Substitutions in a nanobody against a T9SS sorting domain

The surface covered by the nanobody consisted of several strands and their adjoining loops on a T9SS type A sorting domain-containing protein from Bacteroidota. All structures and binding effects described here were computed rather than measured.

The target, possibly a single domain of that protein, had the sequence: MLSPNPTGTYFLITKNEVDAEEYSVDIKDVSGRVILQTDNYTFGKLIDIRNVAQGIYLVVISKPNEVMFTQKLVITK

The starting nanobody, of 118 residues, was: QVQLVQSGGGLVQAGGSLRLSCAASVRISSIDVMGWYRQAPGKQRELVADIFRGGLTDYADSGKGRFTISRDNAKNTVYLQMNRLKPEDTAVYYCHALTFSSGLEEAWGQGTQVTVSS

This is the structural model for those sequences.
């Protein structure tokens, strides 16, 4: 789950059974281009999107060789 | 306002196929994300598949490898091809559209029943 969503500034990612492991997070635009990426994300940390244009994005949370889940993010300004 | 009109659906035996259609009242090239959700009795509505304006697709695990989302811009229509159907696929399927213009606009189709008999 992404929260808050919609957002203009920051969001975080949680799930029902979180852990302390590190994940890769990709934010893709509607064409599939990765516009923001991190390899050391832990659930509950803030992701700064203040410099990302408004629109609809796909957030991909993964480990090496395994996509854990995806979710749509709405950025409003 | 975007209007979404669904067609397709029905009763099919396990292992069979169905194609769902969703026609939009506007050019689908102007819609940021179109997709399909489903809701079985007593369950929450869940994503099945999305297609983004630029061609990016995203599939839920439940139908991955069996379902294909596609679009036909000339007909303003999005399709969900469902193959190798299982009784667990029984649900009401909803077409969905998201557009970001002056604000977020969301539209839902009327729903169509898909029933997969064993």
């Amino acid at each position: 789950m992404l929260s808050p969503n919609p957002t203009g500034t920051y969001f975080l990612i949680t799930k029902n059974e979180v852990d302390a492991e590190e994940y890769s997070v990709d934010i893709k635009d509607v064409s599939g281009r990765v516009i923001l990426q991190t390899d050391n994300y832990t659930f509950g940390k803030l992701i700064d999107i203040r410099n990302v244009a408004q629109g609809i994005y796909l957030v991909v949370i993964s480990k090496p060789n395994e996509v854990m889940f995806t979710q749509k993010l709405v950025i409003t300004k | 306002q975007v209007q979404l009109v669904q067609s397709g659906g029905g009763l099919v035996q396990a292992g069979g196929s169905l194609r769902l259609s969703c026609a939009a009242s506007v050019r689908i090239s102007s819609i940021d994300v179109m997709g399909w959700y489903r809701q079985a009795p007593g369950k929450q509505r869940e994503l099945v598949a999305d297609i983004f304006r630029g061609g990016l697709t995203d599939y839920a695990d439940s139908g991955k490898g069996r379902f294909t989302i596609s679009r036909d811009n000339a007909k303003n229509t999005v399709y969900l091809q469902m193959n190798r159907l299982k009784p667990e696929d029984t649900a009401v399927y909803y077409c969905h559209a998201l557009t970001f213009s002056s604000g977020l606009e969301e539209a839902w189709g009327q729903g169509t029943q898909v029933t997969v008999s064993s």

Residues were numbered sequentially along each chain, not by an antibody convention. Each round made one substitution in the best design so far, and only improvements were carried forward.

The first round put serine in place of the binder's Gly54, in CDR2, whose backbone hydrogen-bonded to that of target Val30. The modelled complex appeared less stable than with the starting design. Serine kept that bond, added another to Val30 and touched target Ser31, but other contacts shifted, with binder Leu56 leaving target Gly32. A side chain here may have strained the loop.

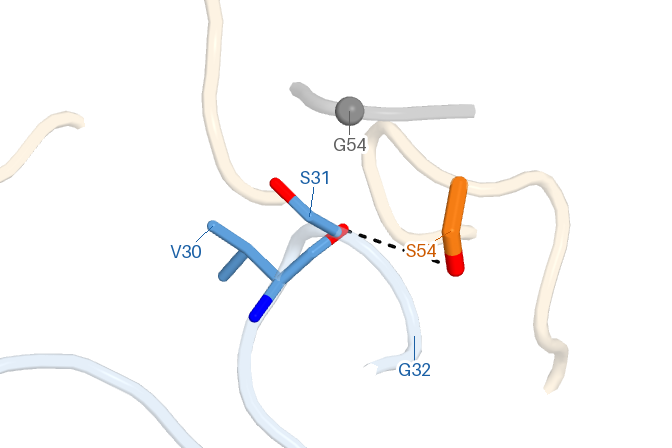
Serine (orange) in place of Gly54 (gray), with target Val30, Ser31 and Gly32 (blue). Dashes in these pictures mark polar contacts in a single prediction; the description keeps to bonds found in a majority of the models.

Next came valine in place of Phe52, a CDR2 residue lying against target Val30, Leu58 and Lys72. The predicted grip loosened greatly. No reliable binding arrangement emerged, probably because valine was too small to span the surface that the ring had covered.

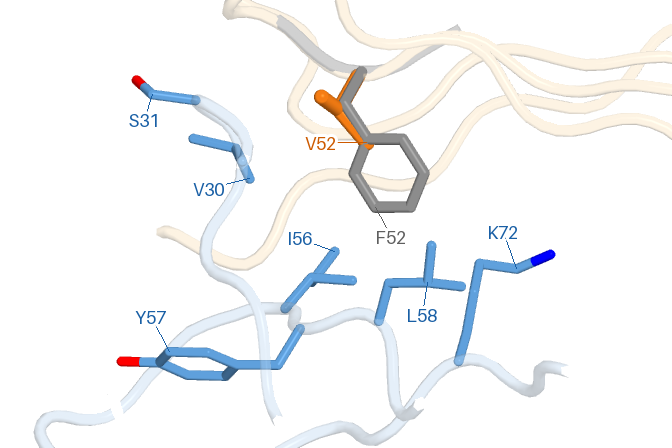
Valine in place of Phe52, overlaid on the earlier pose, with target Val30, Ile56, Leu58 and Lys72.

Histidine was tried in place of Asp50, in CDR2, which formed a salt bridge with target Lys72. The calculation placed this variant far below the best design so far. Its position on the target was uncertain, and the likely cause was the loss of the negative charge facing the lysine.

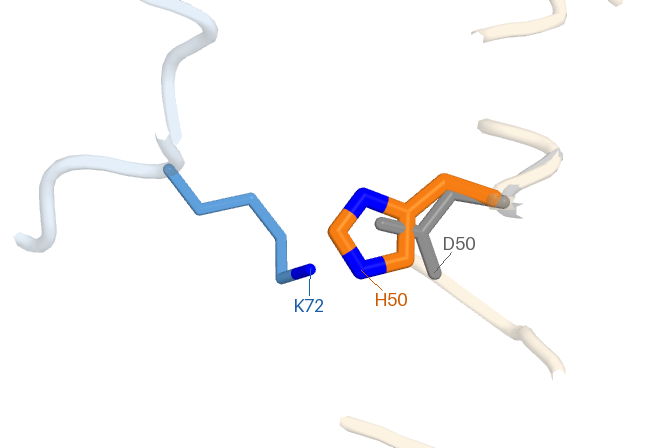
Histidine in place of Asp50, overlaid on the earlier pose, with target Lys72.

In CDR3, arginine was put in place of Leu104, which rested on target Val74. Predicted binding was weaker. Arginine still reached Val74, so the contacts did not explain the decline, although a charged group may have suited this nonpolar spot poorly.

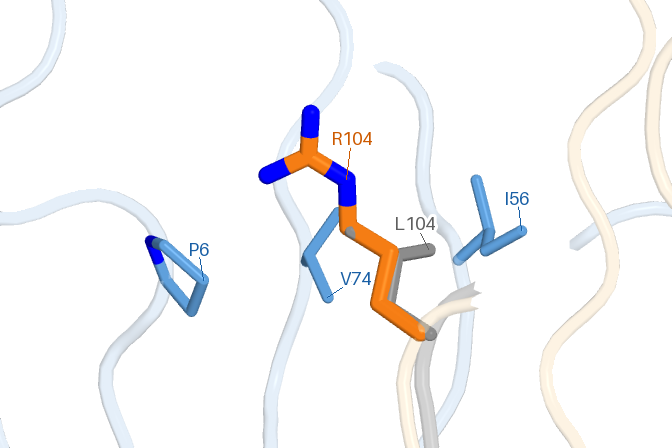
Arginine in place of Leu104, with target Pro6, Ile56 and Val74.

The fifth round put leucine in place of CDR2's Asp58, which touched target Leu58 and hydrogen-bonded to target Thr70. The modelled complex appeared about as stable as before, and aspartate was retained. Leucine lay against both target residues, so nonpolar contact perhaps compensated for the missing hydrogen bond.

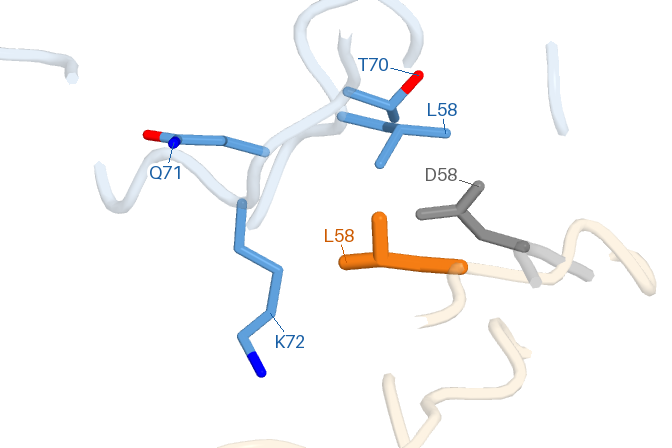
Leucine in place of Asp58, with target Leu58, Thr70, Gln71 and Lys72.

Phenylalanine then went in place of the binder's Gly55, a CDR2 residue that only grazed target Val30. The computed grip loosened sharply. The variant had no convincing placement, suggesting that this turn either lacked room for a ring or depended on the backbone freedom of glycine.

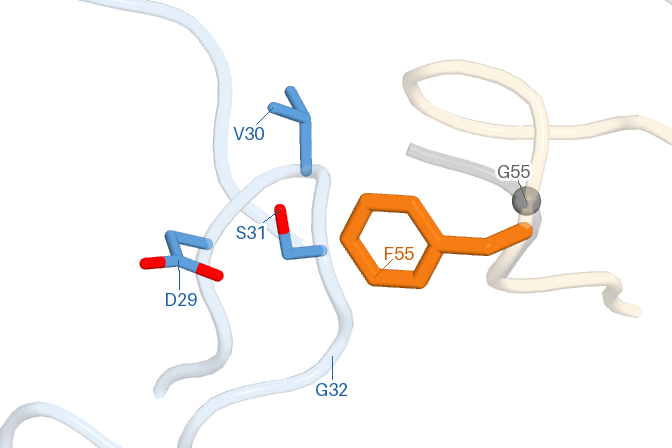
Phenylalanine in place of binder Gly55, overlaid on the earlier pose, with target Asp29 to Gly32.

One residue along, serine was tried in place of Leu56, which sat against target Gly32 and Leu58. The prediction ranked it far below the best design so far. No dependable complex was found, plausibly because a small polar side chain could not cover the target's leucine.

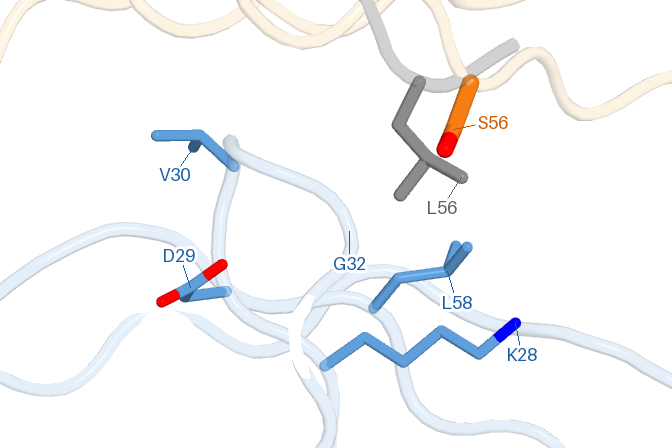
Serine in place of Leu56, with target Lys28, Val30, Gly32 and Leu58.

The eighth round put tryptophan in place of the binder's Gly54, the backbone partner of target Val30. Binding was predicted to be much weaker, and the bound geometry was left uncertain. Together with the serine result, this suggested a turn that favored glycine and suffered more from a larger side chain.

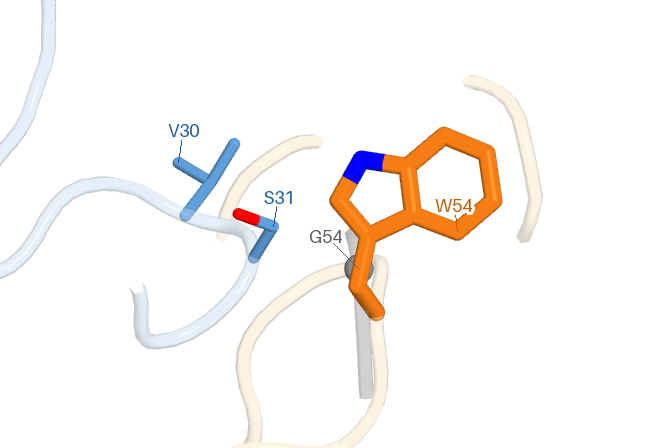
Tryptophan in place of Gly54, with target Val30 and Ser31.

Tyrosine was next put in place of the binder's Leu104, beside target Val74. The computed complex appeared about as stable as that of the best design so far. Tyrosine also met Val74, its ring presumably offering a nonpolar face comparable to leucine's.

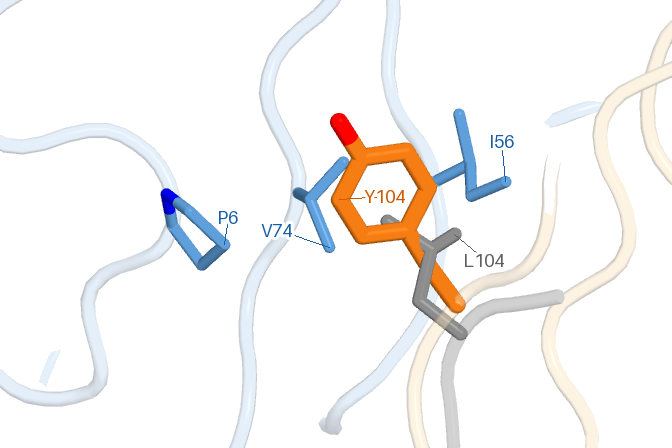
Tyrosine in place of Leu104, with target Pro6, Ile56 and Val74.

Tryptophan followed in place of the same Leu104, against target Val74. The predicted grip neither tightened nor loosened appreciably, and the starting design remained the best so far. The Val74 contact persisted, while binder Leu98 lost touch with target Lys72. Position 104 seemed to accept bulk without profiting from it.

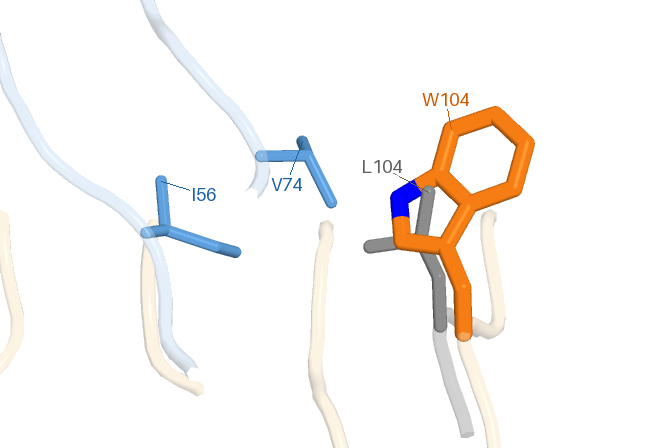
Tryptophan in place of Leu104, with target Ile56 and Val74.

The eleventh round put valine in place of Phe100, in CDR3, which lay across target Gln54, Gly55, Ile56 and Thr76. The calculation placed it above the best design so far, and it was carried forward. Valine touched target Gly55, Ile56 and Val74, and its backbone hydrogen-bonded to Gln54. Binder Phe52 gained contact with target Ile56 and binder Arg53 with target Val30, although Leu98 and Leu104 parted from target Lys72 and Val74, respectively. A smaller aliphatic side chain may have let the loops settle more comfortably.

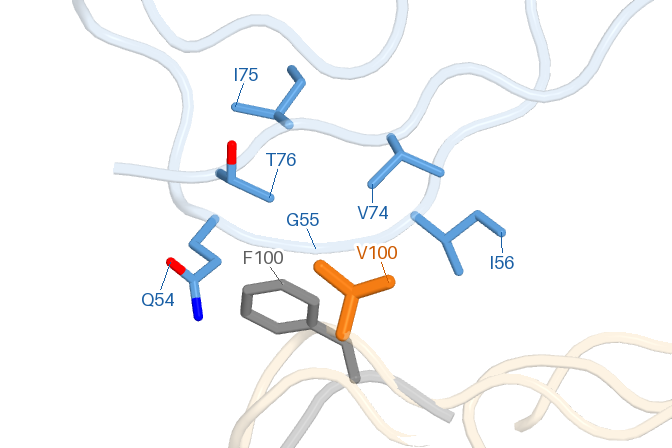
Valine in place of Phe100, with target Gln54 to Ile56 and Val74 to Thr76.

In this Val100 design, phenylalanine was put in place of Asp58, still touching target Leu58 and bonded to target Thr70. Predicted binding was far weaker, with no trustworthy arrangement of the two proteins. Since leucine had earlier been tolerated here, the ring's size or shape was a likelier cause than the lost charge.

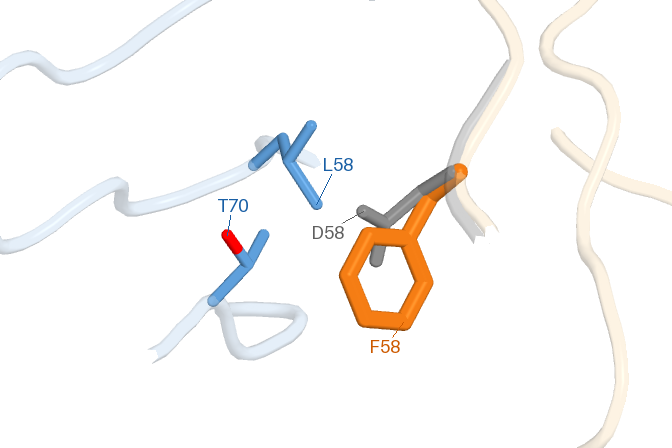
Phenylalanine in place of Asp58, with target Leu58 and Thr70.

Valine was then tried in place of Leu98, in CDR3, which leaned on target Ile56. The modelled complex appeared about equally stable, so leucine stayed. Valine scarcely reached Ile56, but binder Leu104 regained target Val74, and the backbone bond to target Gln54 passed from Val100 to Ser101. These adjustments may have offset the shorter reach.

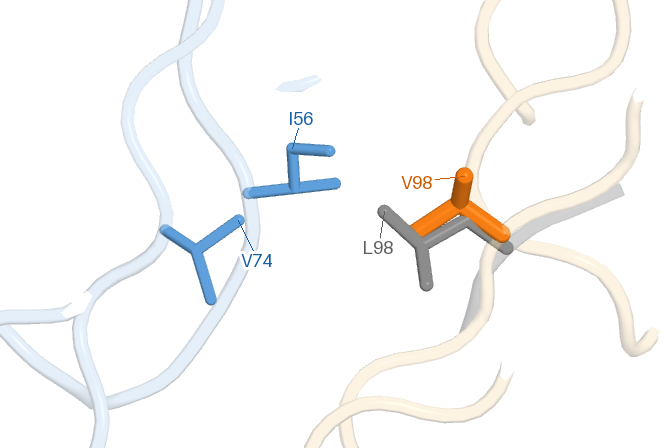
Valine in place of Leu98, with target Ile56 and Val74.

The fourteenth round put leucine in place of the binder's Val100, which touched target Gly55, Ile56 and Val74 and bonded to Gln54. The predicted grip tightened, and this variant became the best design so far. Leucine gave up the hydrogen bond but lay against all these residues and target Thr76. Binder Phe52, Asp58 and Leu98 gained packing against target Tyr57, Thr70 and Lys72, respectively, while Arg53 left target Val30. Leucine probably combined much of phenylalanine's reach with a more adaptable shape.

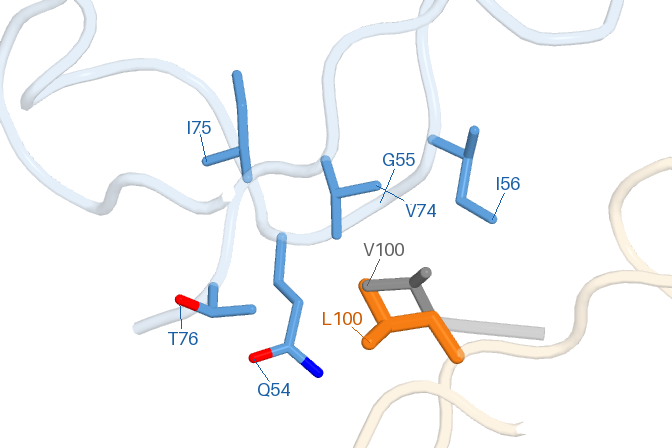
Leucine in place of Val100, with target Gln54 to Ile56 and Val74 to Thr76.

With Leu100 retained, valine went in place of the binder's Asp50, the salt-bridge partner of target Lys72. The computed complex appeared far less stable and had no well-defined geometry. As with histidine, removing the carboxylate probably left the lysine without a countercharge amid largely nonpolar neighbors.

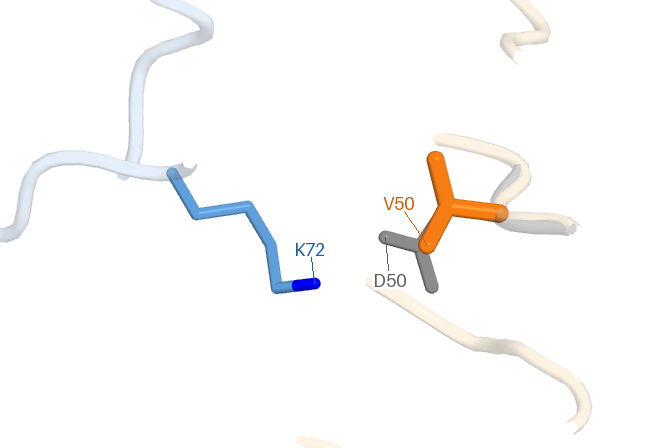
Valine in place of Asp50, overlaid on the earlier pose, with target Lys72.

In CDR1, glutamate was put in place of Asp32, which touched target Ile56. The modelled grip loosened greatly, and the nanobody could not be placed with confidence. Because the charge was unchanged, the added length may have been hard to accommodate, though no contacts were available to confirm this.

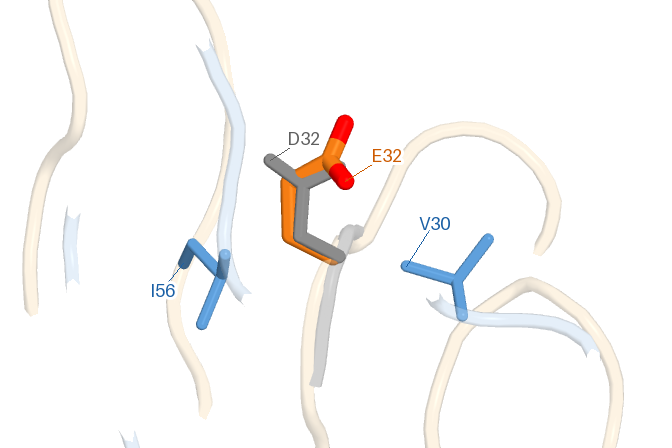
Glutamate in place of Asp32, overlaid on the earlier pose, with target Val30 and Ile56.

Valine was tried in place of the binder's Leu56, which by then touched target Lys28, Gly32 and Leu58 and shared a backbone hydrogen bond with target Val30. The prediction put it far below the best design so far. Valine merely brushed the target, and neighboring Gly55 of the binder also lost its backbone bond to Val30. Taken with the serine result, this implied that nonpolar character was insufficient without leucine's reach.

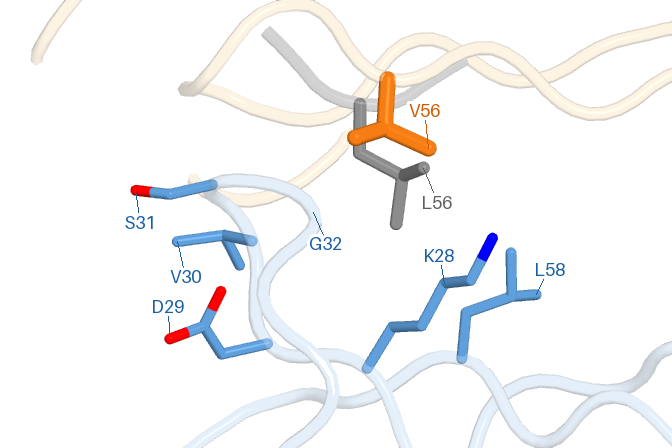
Valine in place of Leu56, with target Lys28 to Gly32 and Leu58.

Asparagine was put in place of the binder's Leu98, which lay against target Ile56 and Lys72. Predicted binding was weaker. Asparagine hardly met either residue, and binder Asp58 lost its packing against target Thr70. Valine had earlier been tolerated despite little contact, so polarity was the more probable drawback.

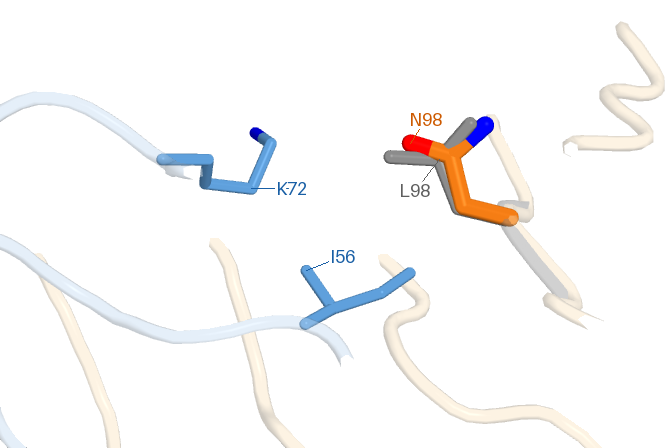
Asparagine in place of Leu98, with target Ile56 and Lys72.

The best design overall came from the fourteenth round and differed from the start only by leucine in place of Phe100. It ranked far above the starting design in the predictions, and its interface was modelled with confidence.

Its sequence was: QVQLVQSGGGLVQAGGSLRLSCAASVRISSIDVMGWYRQAPGKQRELVADIFRGGLTDYADSGKGRFTISRDNAKNTVYLQMNRLKPEDTAVYYCHALTLSSGLEEAWGQGTQVTVSS

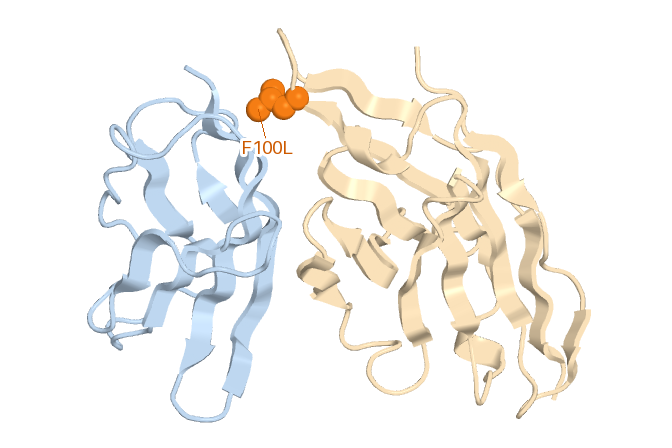
The whole final complex, with the target pale blue, the binder pale orange and the substituted Leu100 side chain as orange spheres.

The predictions favored a binder that covered the target's nonpolar Val30, Ile56, Leu58 and Val74 while pairing its Lys72 with an acid. Binder Asp50 supplied that charge, accompanied at the lysine by Val33 and framework Tyr37, neither of which was varied. CDR2 fared best with an aromatic ring at 52, leucine at 56 and glycines at 54 and 55, where its backbone bonded to target Val30. In CDR3, aliphatic side chains were preferred at 100, leucine most of all, while 98 accepted leucine or valine and 104 accepted leucine or an aromatic residue. The changes to avoid in the binder were removing the charge at 50, shortening 52 or 56, adding side chains at 54 or 55, lengthening Asp32, and placing phenylalanine at 58, asparagine at 98 or arginine at 104.